# Mutating a minibinder against a DUF3786 domain-containing protein

The target is a DUF3786 domain-containing protein from unclassified Euryarchaeota.

Target sequence: MGEDRWLAGAFEKVKEALSHRDVSTIASGSGGALEDGSIRLRVLNRIALISTEGWSVVWQDGGEPDPDMKVVLLHYLLGAPGRLDGTLISYRDVEGGSLYYSVFHQRAIAPMVNMFENDPAALDRSAIALGGARVQRGDMSFDFLFFPFLLVNISFWKGDEEVPTTGNILFDASAARALRAEDLAHLSGDFVRYLRRGKM

Starting minibinder: MRYFFFDDRDEVKEFLKEAFGVFIAFIRRAKRDGNEEDLEDRIYYFAAFLWSYFRRYFGDNEELEELLENLIESAFDVARE

Predicted complex (target, then binder):
């Protein structure tokens, strides 16, 4: 058993699940466009091209996503959430999210808050570079369409001598239909990695 | 800048044990509630995600790999009870 075995197996399992679904329904439910046997899907500030015959994933501008992000993307297609709901929910509101919260916090919230504490101007520039839209929440906040029907909000509250700096990651309620708790934790960890780098 | 929060190996090991402990609790709740349909697939995805995350930061690490395999096997054992 090796690392490649688990990831390769995960990829084959999600492809198998997708192969039994109607591709037109997957495309419309994802917010992507079905064109010549491929789904064209916006992912943050890039566009993914997904073959519906083999479920391979490449970037329109060259290269391909990391394999773990491909699995998350294919799970999102399988979820086919259909729309944004317009209401923010916490990770704890997702099925299993209360149980997985420590994983989500350590993977994503904690390192994100550390980035804000160390260099908020750099984080601000990274958020804009990834296609974030400024919103009014806390001391700094952005909305991102990670996928067309998966909105991620990040928000920060600067601390002082008595109260720690805090932050949160919230989702549009469509996230509960789109992905499971373990997917959202992994996606959020990767998202924070993108914020640190300033790019996908 | 670092890609992850952990600075030493013991912190990584404790995180992995906690993550799988939580996941095993989920498995047991799902079995108790009769929601077992895709449980082994979810274990597989969870394992793949955690493996991918830590390999990105630690590369090939025999001790962590062995720990991950043991934790994954434990989760499957619980799912199959």
């Amino acid at each position: 058993m090796g690392e490649d075995r688990w990831l390769a197996g995960a990829f084959e399992k999600v492809k198998e699940a997708l192969s039994h679904r109607d591709v037109s329904t997957i495309a419309s439910g994802s917010g992507g466009a079905l064109e010549d046997g491929s789904i064209r899907l916006r992912v943050l500030n890039r566009i993914a091209l997904i073959s519906t015959e083999g479920w391979s994933v490449v970037w329109q501008d060259g290269g391909e996503p990391d394999p773990d992000m491909k699995v998350v993307l294919l799970h999102y297609l399988l979820g086919a959430p259909g729309r944004l709901d317009g209401t923010l929910i916490s990770y704890r509101d997702v099925e299993g999210g209360s149980l997985y919260y420590s994983v989500f916090h350590q993977r994503a919230i904690a390192p994100m808050v550390n980035m804000f504490e160390n260099d908020p101007a750099a984080l601000d520039r990274s958020a804009i570079a990834l296609g974030g839209a400024r919103v009014q929440r806390g001391d700094m906040s952005f909305d991102f369409l990670f996928f067309p029907f998966l909105l991620v909000n990040i928000s920060f509250w600067k601390g002082d001598e008595e109260v720690p700096t805090t932050g949160n990651i919230l989702f549009d309620a469509s996230a509960a239909r789109a992905l499971r708790a373990e997917d959202l934790a992994h996606l959020s960890g990767d998202f924070v990695r993108y914020l640190r780098r300033g790019k996908m | 800048m670092r890609y992850f929060f952990f600075d030493d190996r013991d912190e990584v090991k404790e995180f992995l044990k906690e993550a799988f402990g939580v996941f095993i609790a989920f498995i047991r709740r799902a079995k108790r509630d009769g929601n077992e349909e895709d449980l082994e697939d979810r274990i597989y995805y969870f394992a793949a995600f955690l493996w991918s995350y830590f390999r990105r930061y630690f590369g090939d690490n025999e001790e962590l790999e062995e720990l991950l395999e043991n934790l994954i096997e434990s989760a499957f054992d619980v799912a199959r009870e």

All structures and binding outcomes here come from computer predictions of the complex, not from measurements.

## F49L

Is the F49L variant predicted to retain, exceed or fall short of the starting design's binding? It falls short, so the starting design remains the current lead.

F49, in binder helix 2, rests against target V71, V72, E182, D183 and H186. With leucine there, the binder cannot be placed reliably. Leucine is also hydrophobic, so the loss probably reflects the missing breadth of the aromatic ring.

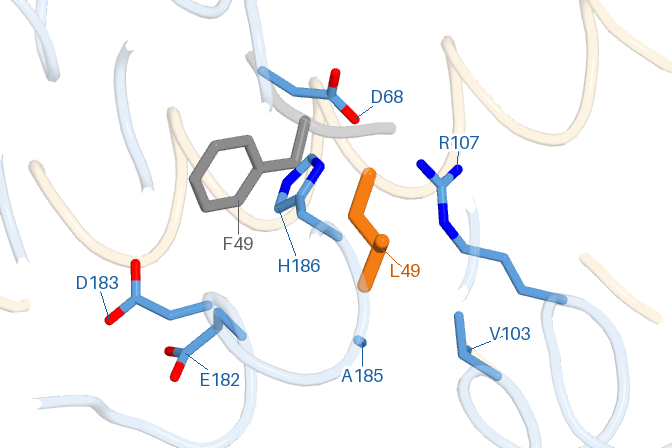
F49L is shown with the old side chain in gray, the new one in orange and target residues, including E182, D183 and H186, in blue. Each close-up shows one of several predicted models, with close polar atoms joined by dashes; the text goes by what most predictions agree on, which may be fewer bonds.

## D38F

Is predicted binding up, down or flat after D38F? Down, by a lot.

D38 lies in a binder loop and forms a salt bridge with target R180. Phenylalanine cannot pair with that charge, and the variant has no dependable pose. The lost bridge may matter, or a large hydrophobic group may simply suit this loop poorly.

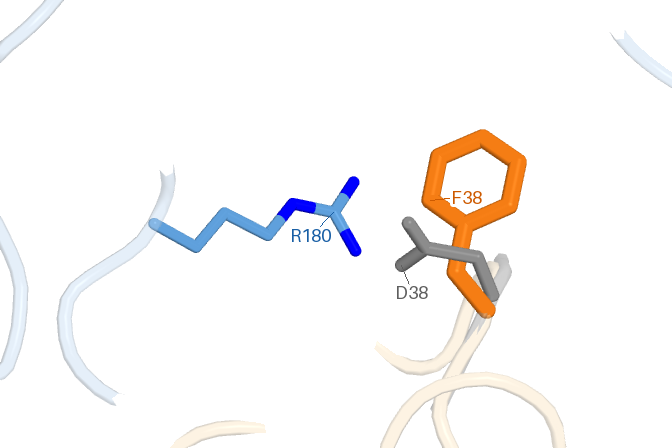
D38F is laid onto the earlier design's pose, beside target R180.

## Y53I

Does Y53I make this a better binder in the model? No, a much worse one.

Y53, in binder helix 2, lies against target R107, and without it the model finds no convincing complex. An aromatic face is a good partner for arginine's flat, charged end. The shorter, branched isoleucine probably cannot stand in for it.

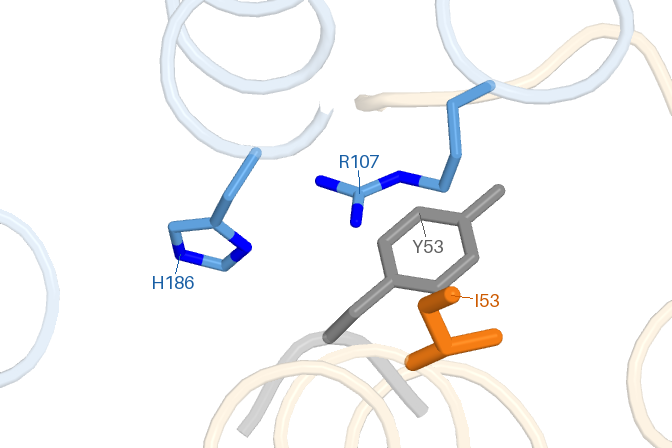
Y53I is laid onto the earlier design's pose, with target R107 and H186.

## F15Y

Does F15Y reduce predicted binding to the target? No, it increases it, and this variant becomes the current lead.

In binder helix 1, tyrosine touches target V103, Q106 and R107, just as phenylalanine does. Binder A19 and V22 now reach target V103, and binder F5 meets target P111. Binder F49 loses target E182, and binder R55 loses its salt bridge to target D4. The new hydroxyl shows no hydrogen bond to the target, so the gain may come from a small shift in packing.

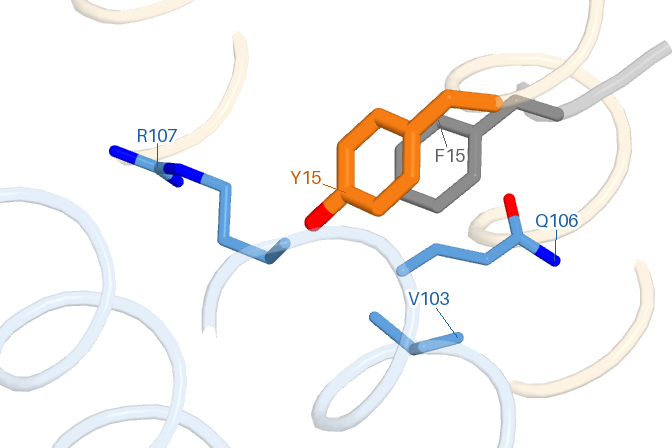
F15Y is shown with target V103, Q106 and R107.

## R42N

Does the R42N variant match, exceed or fall short of the current lead's predicted binding? It falls far short.

R42, in binder helix 2, forms salt bridges with target E95 and E182 while lying against the like-charged target R180. Asparagine leaves the binder's placement uncertain. It is short and neutral, and losing the attraction to the glutamates probably outweighs any relief from repulsion.

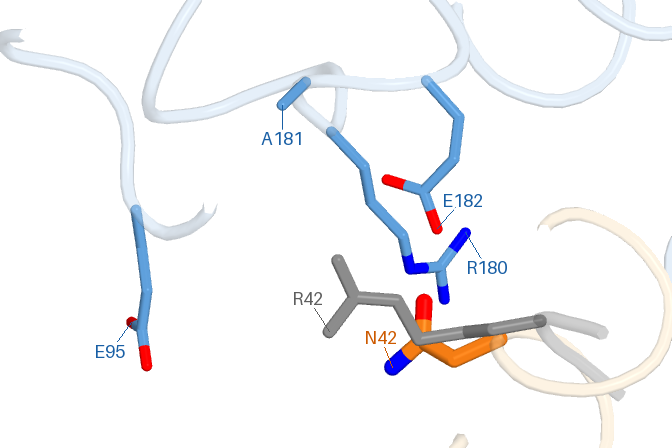
R42N is shown with target E95, R180, A181 and E182.

## F26W

Up, down or flat: where does computed binding go after F26W? Down.

In the current lead, F26 of binder helix 1 contacts target L99 and Y100. Tryptophan keeps L99 but trades Y100 for target G96. Elsewhere, binder F4 gains target P111 and binder Y15 loses target R107. The larger ring may be too bulky to settle here without shifting the helix.

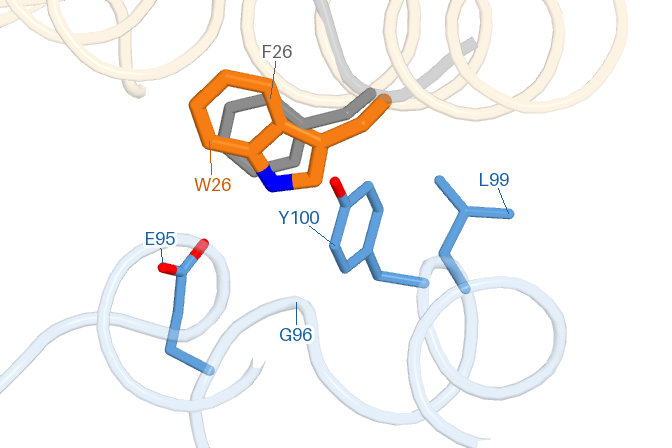
F26W is shown with target E95, G96, L99 and Y100.

## F4L

Is F4L expected to make a better binder? No, it is about the same, and the mutation is not kept.

F4, in a binder loop, has no consistent contact with the target, and leucine only grazes target R196. Neither side chain appears to contribute much to the interface.

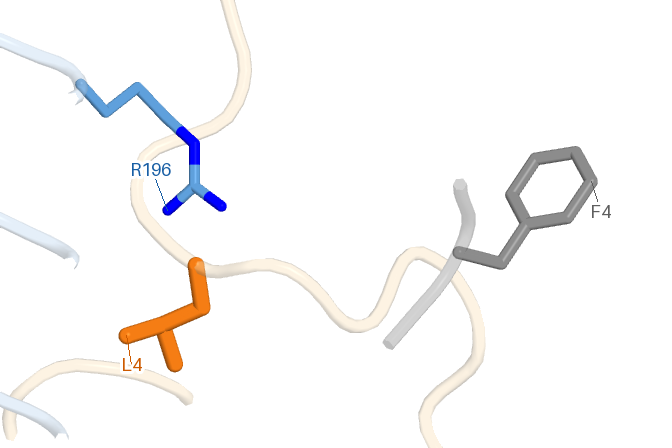
F4L is shown near target R196, with the old binder laid onto the new pose.

## A47Q

Does A47Q weaken modelled binding? Yes, greatly.

A47, in binder helix 2, sets its methyl group against target W6. The glutamine variant yields no trustworthy pose. Alanine probably leaves room for the tryptophan ring, which a longer, polar side chain would crowd.

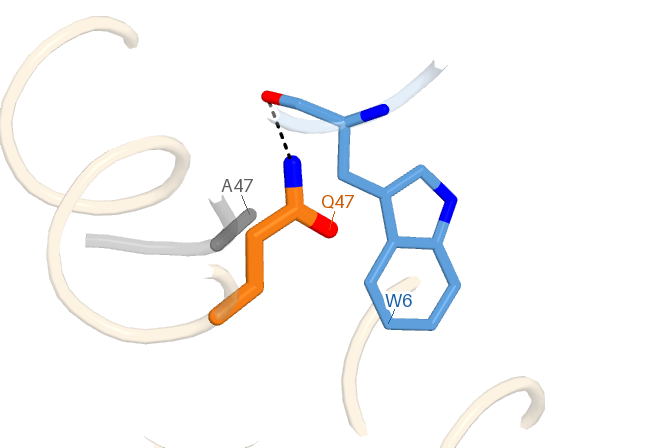
A47Q is shown with target W6.

## E69I

Does predicted binding with E69I equal, surpass or trail that of the current lead? It trails by a wide margin.

E69, in binder helix 3, forms a salt bridge with target R5, and both touches and hydrogen-bonds to target W6. Isoleucine's side chain can supply neither polar interaction, which may be why the model no longer places the binder with confidence.

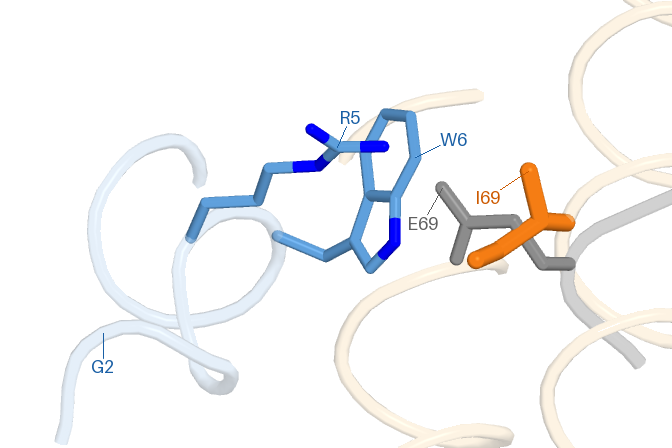
E69I is shown with target G2, R5 and W6.

## R56I

Does computed binding rise, fall or stay flat after R56I? It falls steeply.

R56, in binder helix 2, forms salt bridges with target D68 and D190. It also sits near the positive charges of target R107 and R193, touching the latter. No reliable complex emerges with isoleucine. Despite its mixed charges, this patch seems to favor a long, positive side chain that can reach the aspartates.

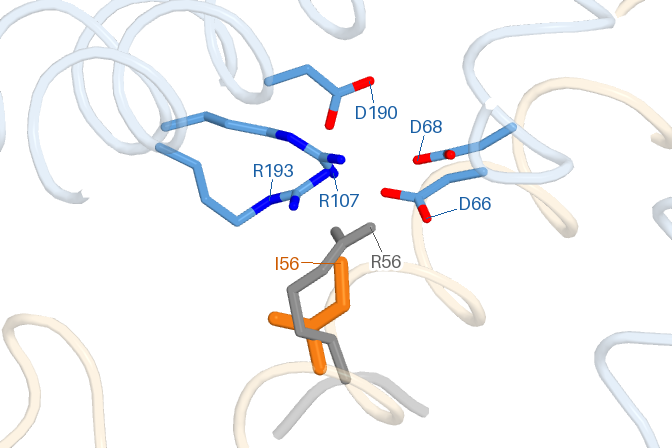
R56I is shown with target D66, D68, R107, D190 and R193.

## D38L

Does D38L improve the binder in the predictions? No, it makes it far worse.

Leucine removes the charge that pairs this binder loop with target R180, and the pose becomes uncertain, as with D38F. Aromatic and aliphatic replacements both fare badly, suggesting that aspartate's polarity or its effect on loop shape matters.

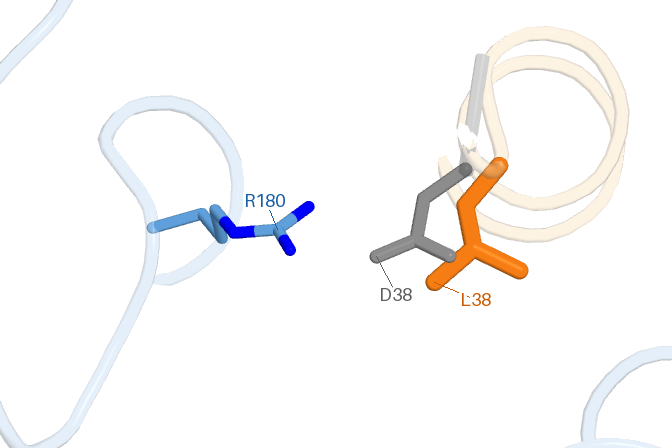
D38L is laid onto the earlier design's pose, beside target R180.

## D41W

Is D41W predicted to reduce binding? Yes, severely.

D41, in binder helix 2, lies against target K13 and forms a salt bridge with it. The tryptophan variant has no well-defined binding position. Lost charge pairing and added bulk are both plausible causes, and this mutation cannot separate them.

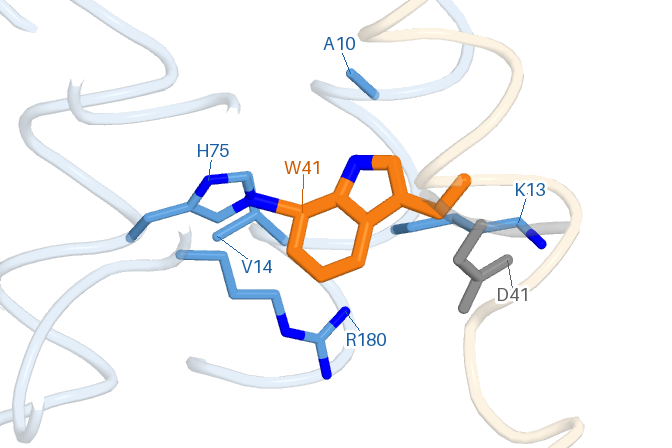
D41W is shown with target A10, K13, V14, H75 and R180.

## F26L

Is the F26L variant expected to retain, exceed or fall short of the current lead's binding? It far exceeds it and becomes the current lead, carrying F15Y with it.

Leucine keeps this helix 1 position against target L99 and Y100 and adds target G96. Binder F23 and F46 now both reach target E182. Binder A19 loses target V103, and binder R56 is no longer close to the like charge of target R107. Together with F26W, this suggests that a smaller hydrophobic side chain lets the binder seat better.

The salt bridge from binder D38 to target R180 also disappears, so its loss alone is unlikely to explain the D38F and D38L results.

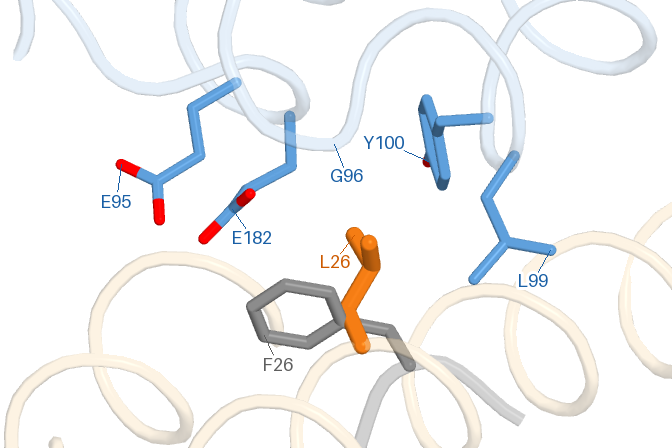
F26L is shown with target E95, G96, L99, Y100 and E182.

## N35Q

Is modelled binding up, down or flat after N35Q? Essentially flat, so the current lead keeps N35.

This binder loop residue only brushes target E95, whether it is asparagine or the slightly longer glutamine. Binder A19 regains its contact with target V103, without evident benefit. A conservative swap at the rim seems to matter little.

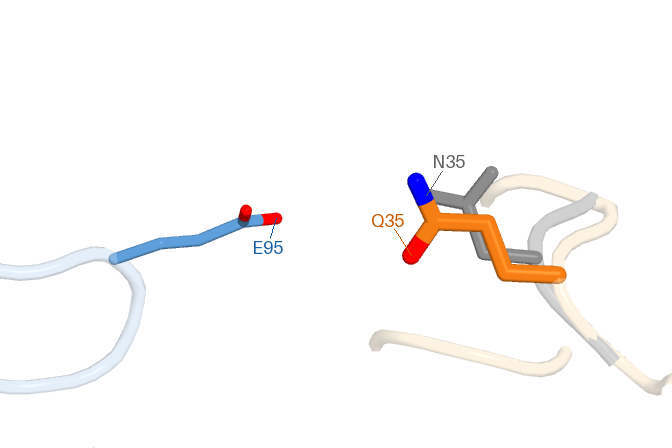
N35Q is shown with target E95.

## W51F

Does W51F give a better predicted binder? No, a worse one.

At this position in binder helix 2, either ring contacts target G2, E3 and W6. Binder E69 gains a salt bridge to target R5 and packing against W6, while binder F5 loses target P111. These contacts do not clearly explain the decline, though the smaller ring may cover the same surface less fully.

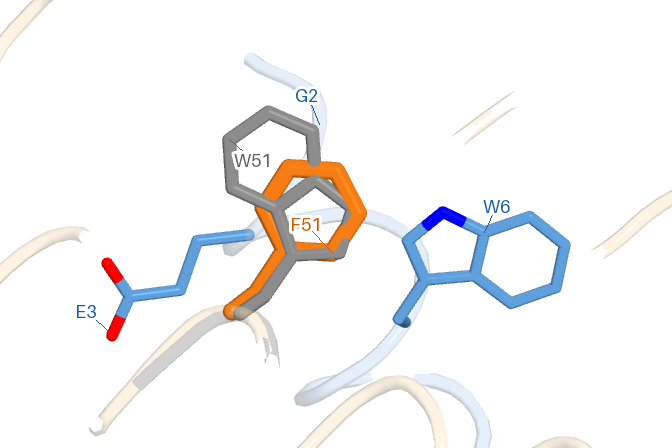
W51F is shown with target G2, E3 and W6.

## F76L

Does F76L lower computed binding to the target? Yes, by a large amount.

F76, in binder helix 3, rests on target W6, whereas leucine makes no lasting target contact. Binder F5, A25 and Y44 also lose target P111, L99 and G9, respectively, although binder E69 gains a salt bridge to target R5. Phenylalanine's reach probably helps enclose W6 and steady the wider interface.

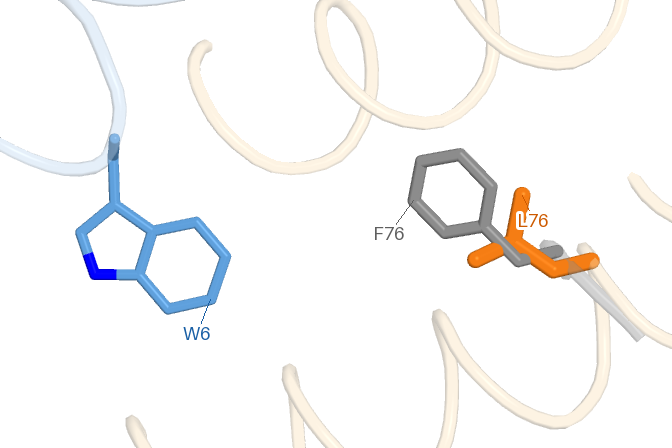
F76L is shown with target W6.

## A48L

Does the A48L variant match, beat or fall below the current lead in predicted binding? It falls far below.

Like alanine, leucine at this helix 2 position contacts target W6 and L7, but distant contacts rearrange. Binder E18 loses its hydrogen bond to target Q106, and binder V22 and F23 lose target V103 and E182, respectively. In exchange, binder F6 touches target Q106, binder Y15 hydrogen-bonds to the target V103 backbone, and binder D38 pairs with target R180 again. The extra bulk may wedge the binder into a poorer fit.

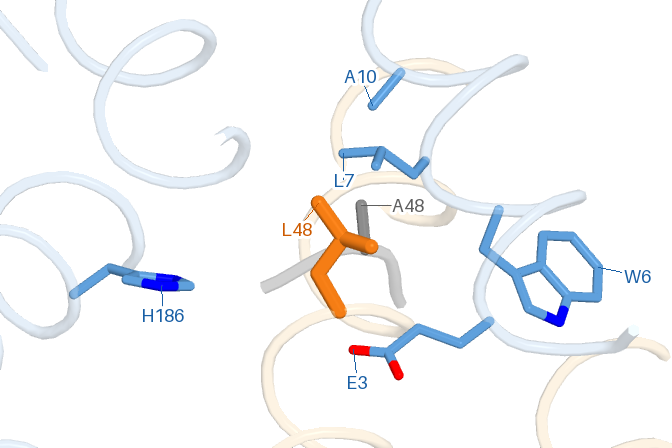
A48L is shown with target E3, W6, L7, A10 and H186.

## F49S

Up, down or flat: what happens to predicted binding after F49S? It goes sharply down.

In the current lead, F49 of binder helix 2 contacts target V71, V72, D183 and H186. Serine keeps only H186. Binder A25 also loses target L99, and binder Y45 loses its hydrogen bond to the target V14 backbone. As with F49L, the likely cause is that the replacement cannot fill the ring's space.

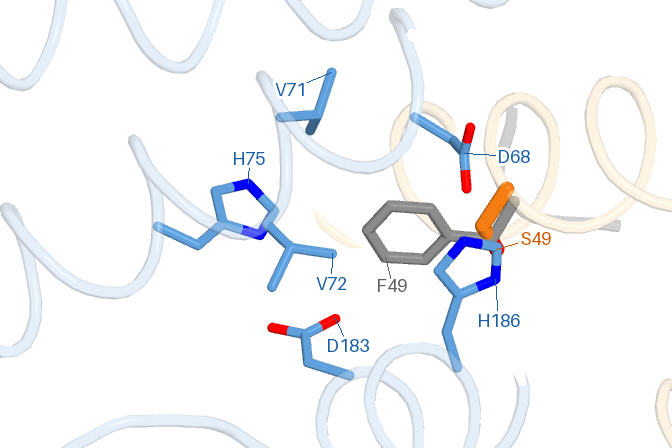
F49S is shown with target D68, V71, V72, H75, D183 and H186.

## The design with F15Y and F26L

The best design overall carries F15Y and F26L. Its interface is modelled with confidence, and it is predicted to bind far better than the starting design.

Final sequence: MRYFFFDDRDEVKEYLKEAFGVFIALIRRAKRDGNEEDLEDRIYYFAAFLWSYFRRYFGDNEELEELLENLIESAFDVARE

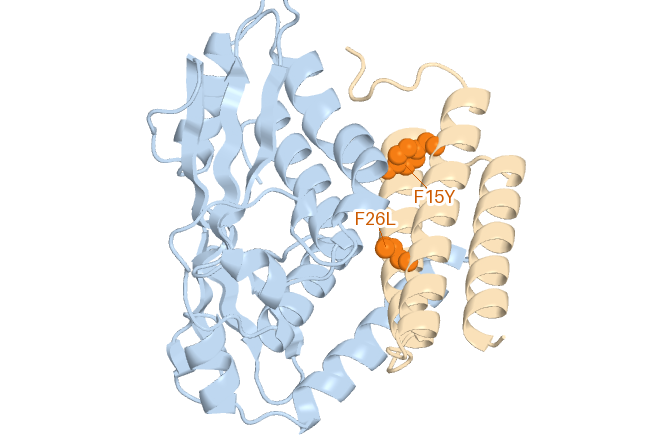
The whole final complex is shown with the target in pale blue, the binder in pale orange and the side chains changed by F15Y and F26L as orange spheres.

## What this target wants from a binder

The predictions favor a close fit around target W6, with small side chains at binder A47 and A48, large aromatics at W51 and F76, and a hydrogen-bonding glutamate at E69. Binder helix 2 carries much of the interface. It does best with the ring of F49 against target V71, V72 and H186, and that of Y53 against target R107.

They also favor complementary charges along that helix: binder D41 with target K13, binder R42 with target E182, and binder R56 with target D68 and D190.

The predicted gains lie in binder helix 1, with tyrosine at position 15 beside target V103 and Q106, and leucine at position 26 against target G96, L99 and Y100. The conservative swaps at binder loop positions 4 and 35 make little difference.

The predictions argue against enlarging binder positions 26, 47 or 48, shrinking the aromatics at 49, 51, 53 or 76, removing the paired charges, or putting a hydrophobic residue at 38 or 69.